Target, a DUF4440 domain-containing protein from Actinomycetota: MSAMQDPQADGETLYREFIGAVAAKDWNAVDAILAADFQSVHTDGARDKAKEMEMLKAEDLGQLSLTDFTSTRAGDTIVATHWLSVEETINGSRLSTKPAPRLTVWRQGAAGWQIIAIANLNPA

Starting minibinder: MPRRRYTREERERMIARVEEELLKVARDMSEPERRSLRRQVRDFFKVAPDADIELFLDVLRRLRGQ

Predicted structure:
Amino acid sequence: MSAMQDPQADGETLYREFIGAVAAKDWNAVDAILAADFQSVHTDGARDKAKEMEMLKAEDLGQLSLTDFTSTRAGDTIVATHWLSVEETINGSRLSTKPAPRLTVWRQGAAGWQIIAIANLNPA
Amino acid sequence: MPRRRYTREERERMIARVEEELLKVARDMSEPERRSLRRQVRDFFKVAPDADIELFLDVLRRLRGQ
Repeated sequence: MSAMQDPQADGETLYREFIGAVAAKDWNAVDAILAADFQSVHTDGARDKAKEMEMLKAEDLGQLSLTDFTSTRAGDTIVATHWLSVEETINGSRLSTKPAPRLTVWRQGAAGWQIIAIANLNPA
Repeated sequence: MPRRRYTREERERMIARVEEELLKVARDMSEPERRSLRRQVRDFFKVAPDADIELFLDVLRRLRGQ
């Protein structure tokens, strides 16, 4: 049973399942997790669900480091923050992007937990 | 479209509006939960570019129209 179907799931478990589905290219799962009214902020502007799906499909995620999860839960809503870096090994050397903060808003509905908004910020 | 840097006071007002919009999304929030959410949002956006705060506020307002 996916964490999306668990009313007591926490924000870290939910996000790790989401990003795991993206990494596995499980687009049916990703489509179910993103709410129909989903919108996100990226450095190049806001994206609706269709644009987010397009960009996720076009990108290959490397290994991710997800740290410092904090969540506030109220009823059917979770607001979670964490940090994300991408790690790669190139010619025997490990490289990691500067950690970037993410805020994710989850809403629990009849179909389970879904993401309704993400803020994808890059520190200056 | 974001076109300029905001004053500190303008930034704080935009962040407070993000807090307010998120509080409208969440239901049955106790006062300690409200305090935690405000702190979480403030800390998250403290280092954000001004344009990203403005854009996320627009996103939340559009979701409320759902």

The site lies mainly on the target's strands. The binder's second helix sets Leu37, Gln40 and Phe44 against a stretch running from target Thr72 and Val79 to Leu103 and Leu121, while its third helix covers target Gln39, Val41 and Ala119. All structures and outcomes here are computed, and none comes from an experiment. Each trial makes substitutions in the baseline, the best binder so far.

How do L55Y and L63K affect the bound state? It is predicted to be destabilised. Both sit in the third helix. Tyr55 keeps the leucine's contacts with target Val41 and Gly45 but loses Ala46. Lys63 hydrogen-bonds to the backbone of target Asp37 and Ile116 but stops packing against Asp37. The new bonds may not repay the lost packing.

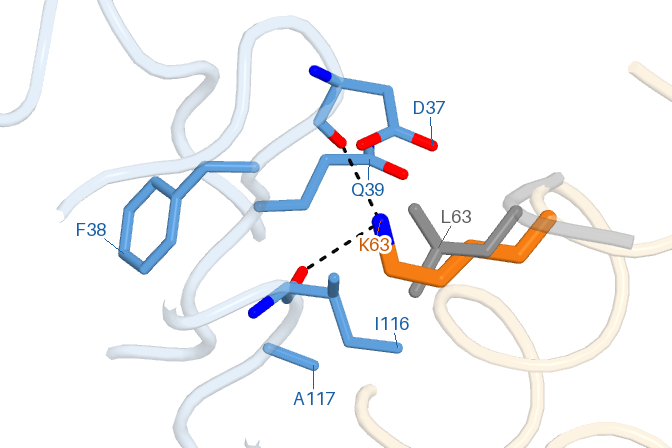
L63K near target Asp37 and Ile116, with the old side chain gray, the new one orange and target residues blue. Only one of the repeated predictions is pictured each time, with dashes for its possible hydrogen bonds; some don't hold up in repeat predictions, and the text doesn't count them.

Is the V25Y, L55M variant a tighter or looser binder than the baseline? Neither; predicted affinity is about the same. Tyr25, in the first helix, keeps a backbone hydrogen bond to target Thr77 and adds packing on Thr77 and Ile116, while Met55 reproduces the leucine's contacts. Binder Ala26 and Phe45 lose theirs, perhaps cancelling any gain.

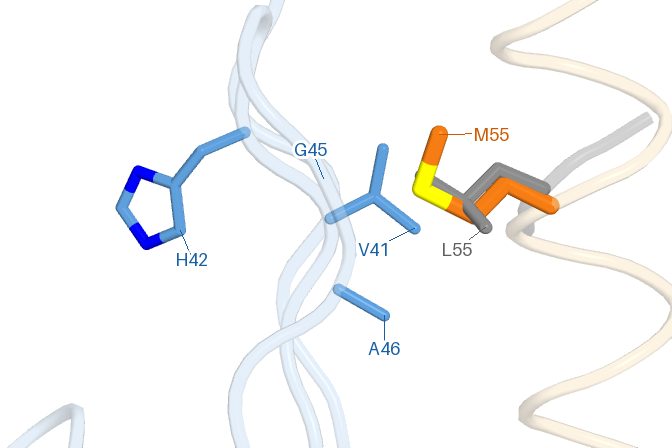
L55M beside target Val41, Gly45 and Ala46.

What happens to predicted affinity with L22F and F56Q? It falls sharply, and no reliable complex emerges. Leu22 only grazes target Val79 and Val105, whereas Phe56 lies against Val41, Leu103, Ala117 and Ala119. Polar glutamine probably suits that nonpolar patch poorly, though a bulkier residue at 22 could also interfere.

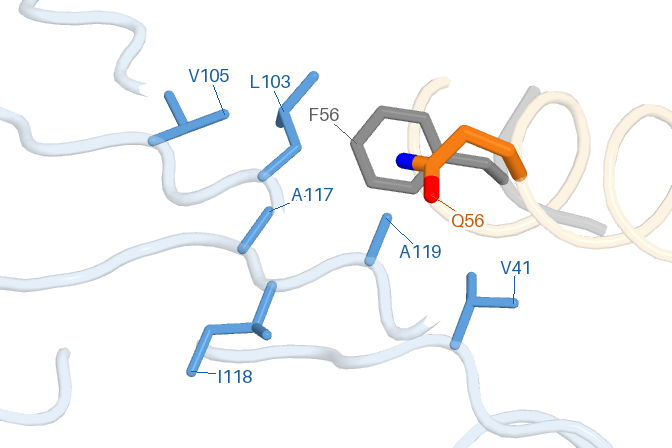
F56Q among target Val41, Leu103, Ala117 and Ala119.

What do L37G and F44M do to the bound state? It is strongly destabilised in the prediction, with no dependable placement of the binder. In the baseline, Leu37 covers target Thr72 and Val79, and Phe44 spans Thr81, Pro101, Arg102, Leu103, Ala119 and Leu121. Glycine removes a side chain and tends to weaken helices, while methionine replaces a rigid ring with a flexible chain. This trial cannot separate their effects.

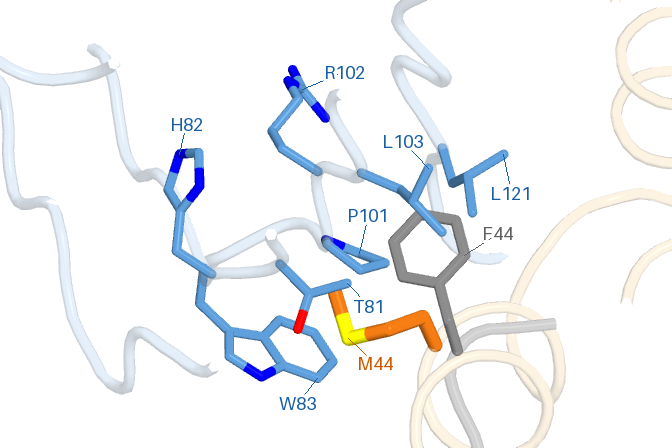
F44M near target Thr81, Pro101, Leu103 and Leu121.

Does the L37Y, D52V variant bind more tightly or more loosely? More loosely, by prediction. Tyr37 keeps target Thr72 but loses Val79, suggesting that the ring fits less well than leucine. Val52, in the third helix, adds target Thr43 to the aspartate's contacts with Val41 and Leu121, but binder Phe45 leaves Leu121.

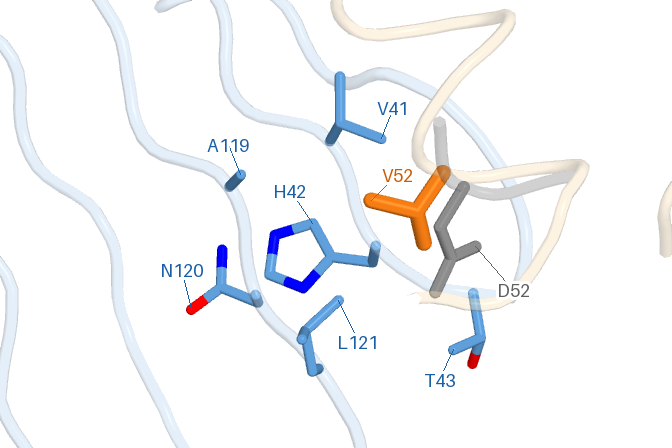
D52V beside target Val41, Thr43 and Leu121.

How does predicted affinity respond to Q40L and F56L? It falls. Gln40 hydrogen-bonds to target Thr72 and the backbone of Thr70 and Val79; leucine packs there but cannot make those bonds. The smaller Leu56 keeps target Val41 and Ala119 but no longer reaches Leu103 or Ala117. Either loss could matter.

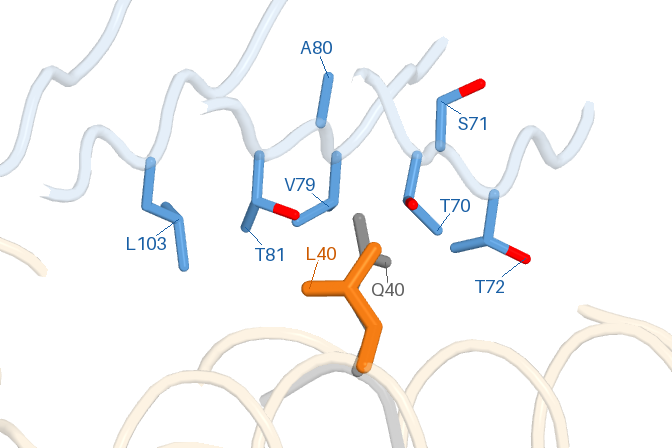
Q40L against target Thr70, Ser71, Val79 and Thr81.

What is the impact of S36D and Q40M on the bound state? Its predicted stability is essentially unaltered. Position 36, in the second helix, only brushes target Thr72 with either side chain. Met40 gives up the glutamine's hydrogen bonds but lies along target Thr70 to Thr72 and Val79 to Thr81. Broad packing can apparently stand in for those bonds.

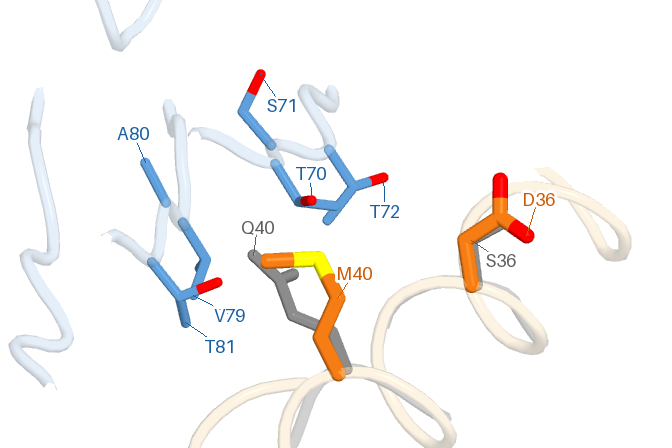
Q40M and S36D near target Thr70, Thr72 and Val79.

Is the V47D, L55E variant tighter or looser than the baseline? It is predicted to be much tighter, and it becomes the baseline. Position 47, in a loop, makes no lasting target contact before or after. Glu55 retains target Val41 and Ala46 and loses Gly45. These contacts do not explain the gain. Swapping nonpolar side chains for acidic ones might suit exposed positions or the positively charged binder as a whole, but neither substitution can be credited alone.

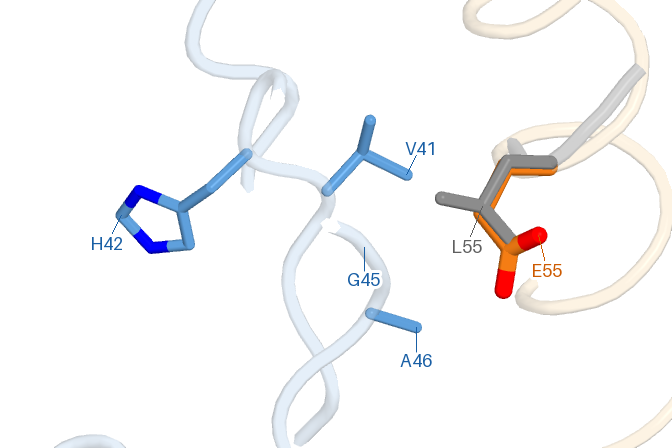
L55E beside target Val41, Gly45 and Ala46.

How does predicted affinity change with L37Y and E55Q? It drops steeply. This time Tyr37 keeps both target Thr72 and Val79, although binder Ser36 loses the hydrogen bond it makes to Thr72 in the new baseline. Gln55 keeps target Val41 and trades Ala46 for Gly45. Bulk at 37, loss of charge at 55, or both may be responsible.

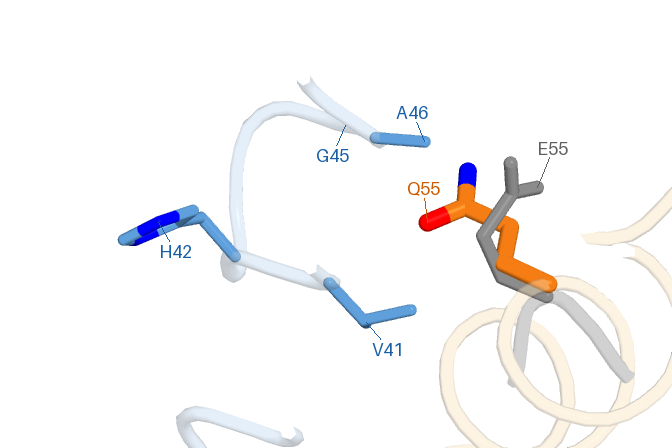
E55Q beside target Val41, Gly45 and Ala46.

How does the bound state fare with L37E and F56Y? It is predicted to be greatly destabilised, and the binder finds no convincing position. Glutamate brings a charge where leucine covered target Val79, and tyrosine adds a hydroxyl to the ring lying against Leu103 and Ala117. Burying either polar group would probably be costly.

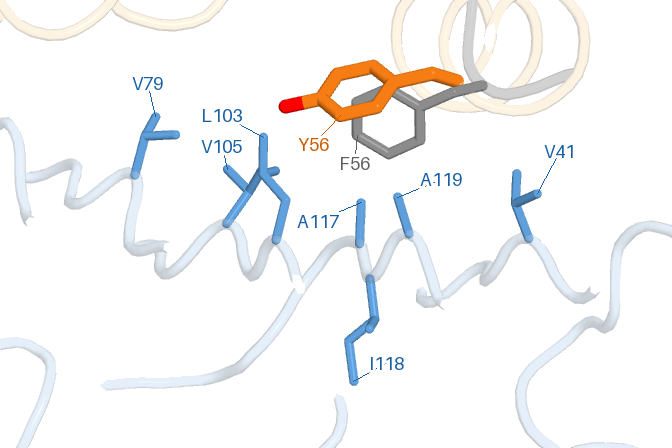
F56Y, laid onto the earlier design's pose, near target Val41, Leu103 and Ala117.

Do R8P and E19Q make a tighter or looser binder? Neither; predicted affinity roughly matches the baseline. Both sit in the first helix and have no persistent target contact before or after. Even proline is tolerated, perhaps because it lies near the start of the helix.

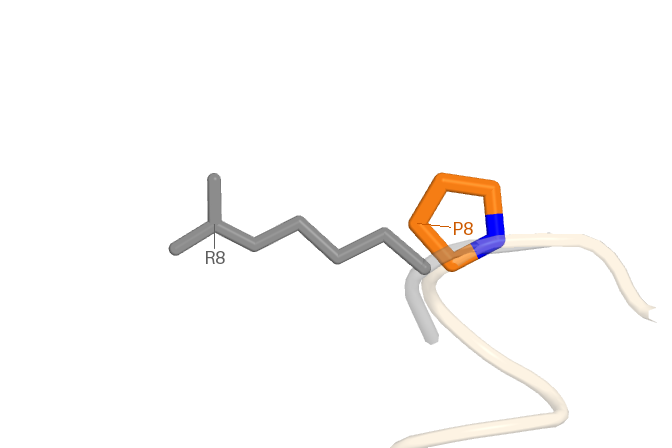
R8P, with no target residue close enough to be drawn.

What change in predicted affinity follows V25I and V59I? It rises, and this variant becomes the baseline. Ile25, like the valine, only skims target Thr77 and Ile116. In the third helix, Val59 packs against target Gln39, and Ile59 extends that contact to Ser40 and Val41. Better coverage by the extra carbon is a plausible cause, though Ile25 may contribute.

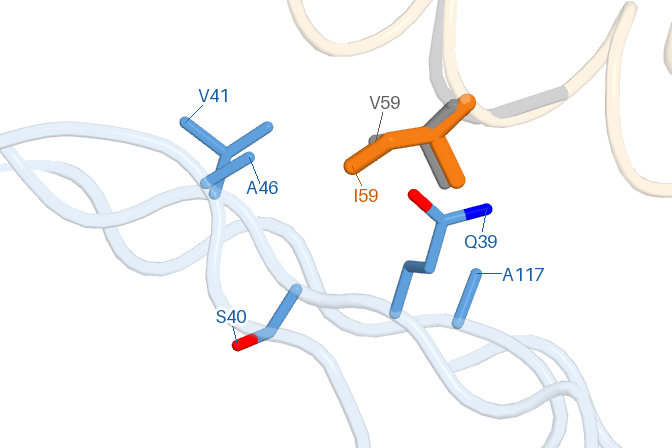
V59I against target Gln39, Ser40 and Val41.

What effect do E33Q and L37K have on the bound state? The prediction is strong destabilisation. Gln33, in the second helix, turns a marginal contact into a hydrogen bond to the backbone of target Arg73. Lys37 still packs on target Val79 and hydrogen-bonds to Thr72, while binder Ser36 loses its bond to that threonine. The new bonds seem a poor exchange for leucine's nonpolar fit.

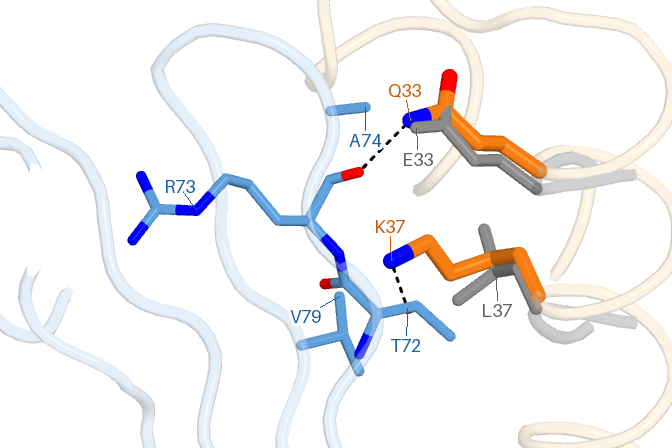
L37K and E33Q near target Thr72, Arg73 and Val79.

Is the S36T, F56W variant tighter or looser? Much looser, as modelled. Thr36 lacks the serine's hydrogen bond to target Thr72, and binder Leu37 also loses contact there. Trp56 keeps the phenylalanine's partners and adds target Val105 and Ile118. Touching more need not mean fitting better: the larger ring may shift the binder, although Thr36 could also be the cause.

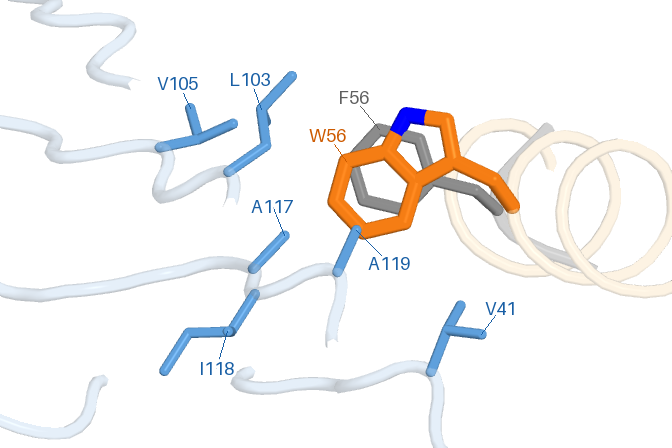
F56W among target Val41, Leu103, Val105 and Ile118.

Where does predicted affinity go with D52N and R62E? It holds steady. Asn52 packs on target Val41 and Leu121 as aspartate does. Glu62, late in the third helix, hydrogen-bonds to target Gln39 as arginine does. Glutamine can both donate and accept hydrogen bonds, which may explain why reversing the charge is tolerated.

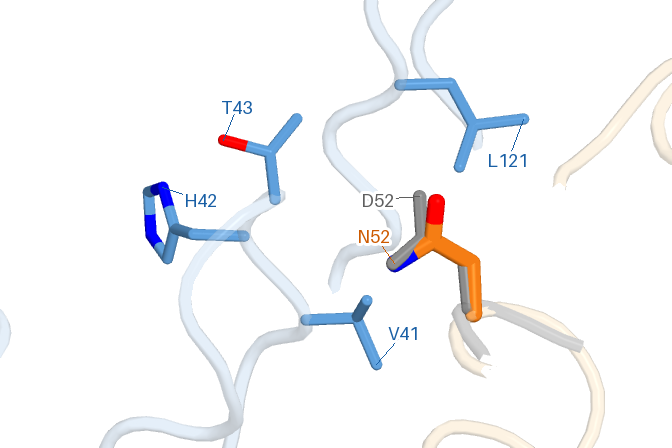
D52N beside target Val41 and Leu121.

How do F44M and L63I bear on the bound state? Its predicted stability is about the same. Met44 keeps target Thr81, Pro101 and Leu103, gains Trp83, and loses Arg102, Ala119 and Leu121. Ile63 keeps target Ile116 but leaves Asp37. Methionine can therefore serve at 44 in this setting, which suggests that glycine at 37 was the main problem in the earlier pairing.

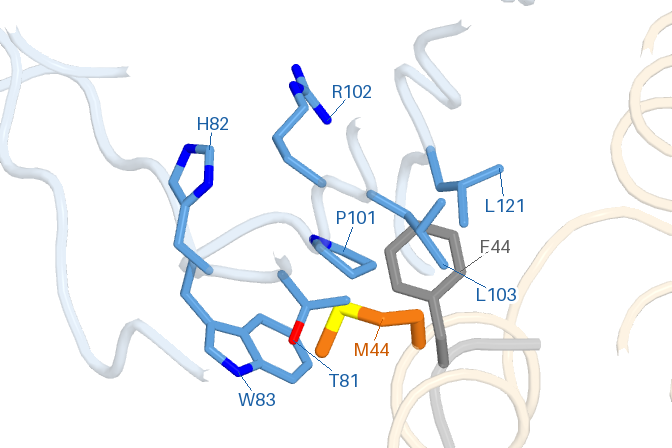
F44M near target Thr81, Trp83, Pro101 and Leu103.

Is the R5N, Y6L variant tighter or looser than the baseline? Neither; predicted affinity is about unchanged. Both lie in the binder's opening loop, where neither the old nor the new side chains hold on to the target.

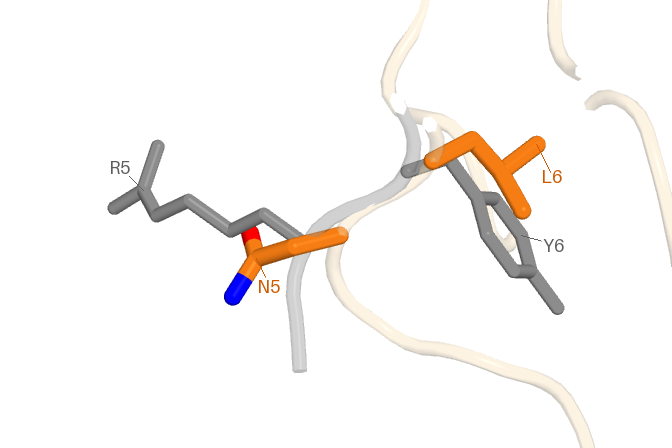
R5N and Y6L, with no target residue close enough to be drawn.

The best design carries V25I, V47D, L55E and V59I. It is predicted to bind far better than the starting design, with a confidently modelled interface.

Its sequence: MPRRRYTREERERMIARVEEELLKIARDMSEPERRSLRRQVRDFFKDAPDADIEEFLDILRRLRGQ

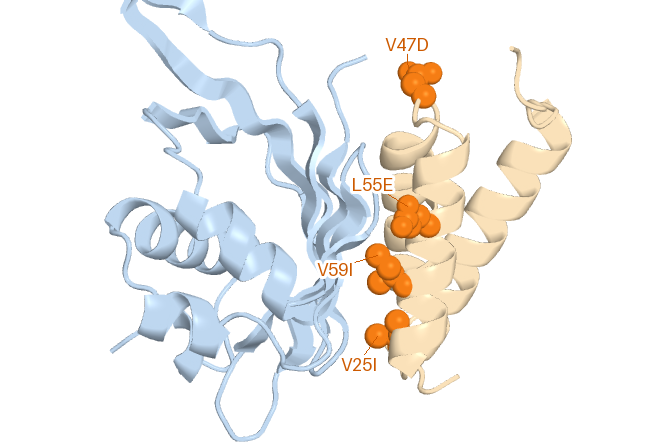
The final complex, with the target pale blue, the binder pale orange and side chains that differ from the start as orange spheres.

For this target, the predictions favor well-fitted nonpolar side chains across the strands: leucine at binder position 37 over target Thr72 and Val79, and phenylalanine at 56 over Val41, Leu103, Ala117 and Ala119. Every variant replacing either fares worse, though always alongside another substitution, so smaller, bulkier and polar replacements are best avoided. Position 44 takes phenylalanine or methionine against target Thr81, Pro101 and Leu103, and position 40 takes hydrogen-bonding glutamine or broadly packing methionine.

Around this core, the predictions favor Asp47 with Glu55, and Ile25 with Ile59, each supported only as a pair. Position 62 accepts either charge beside target Gln39, and the positions tried near the binder's N-terminus matter little. Extra contacts or hydrogen bonds are not worth pursuing at the expense of the core's fit.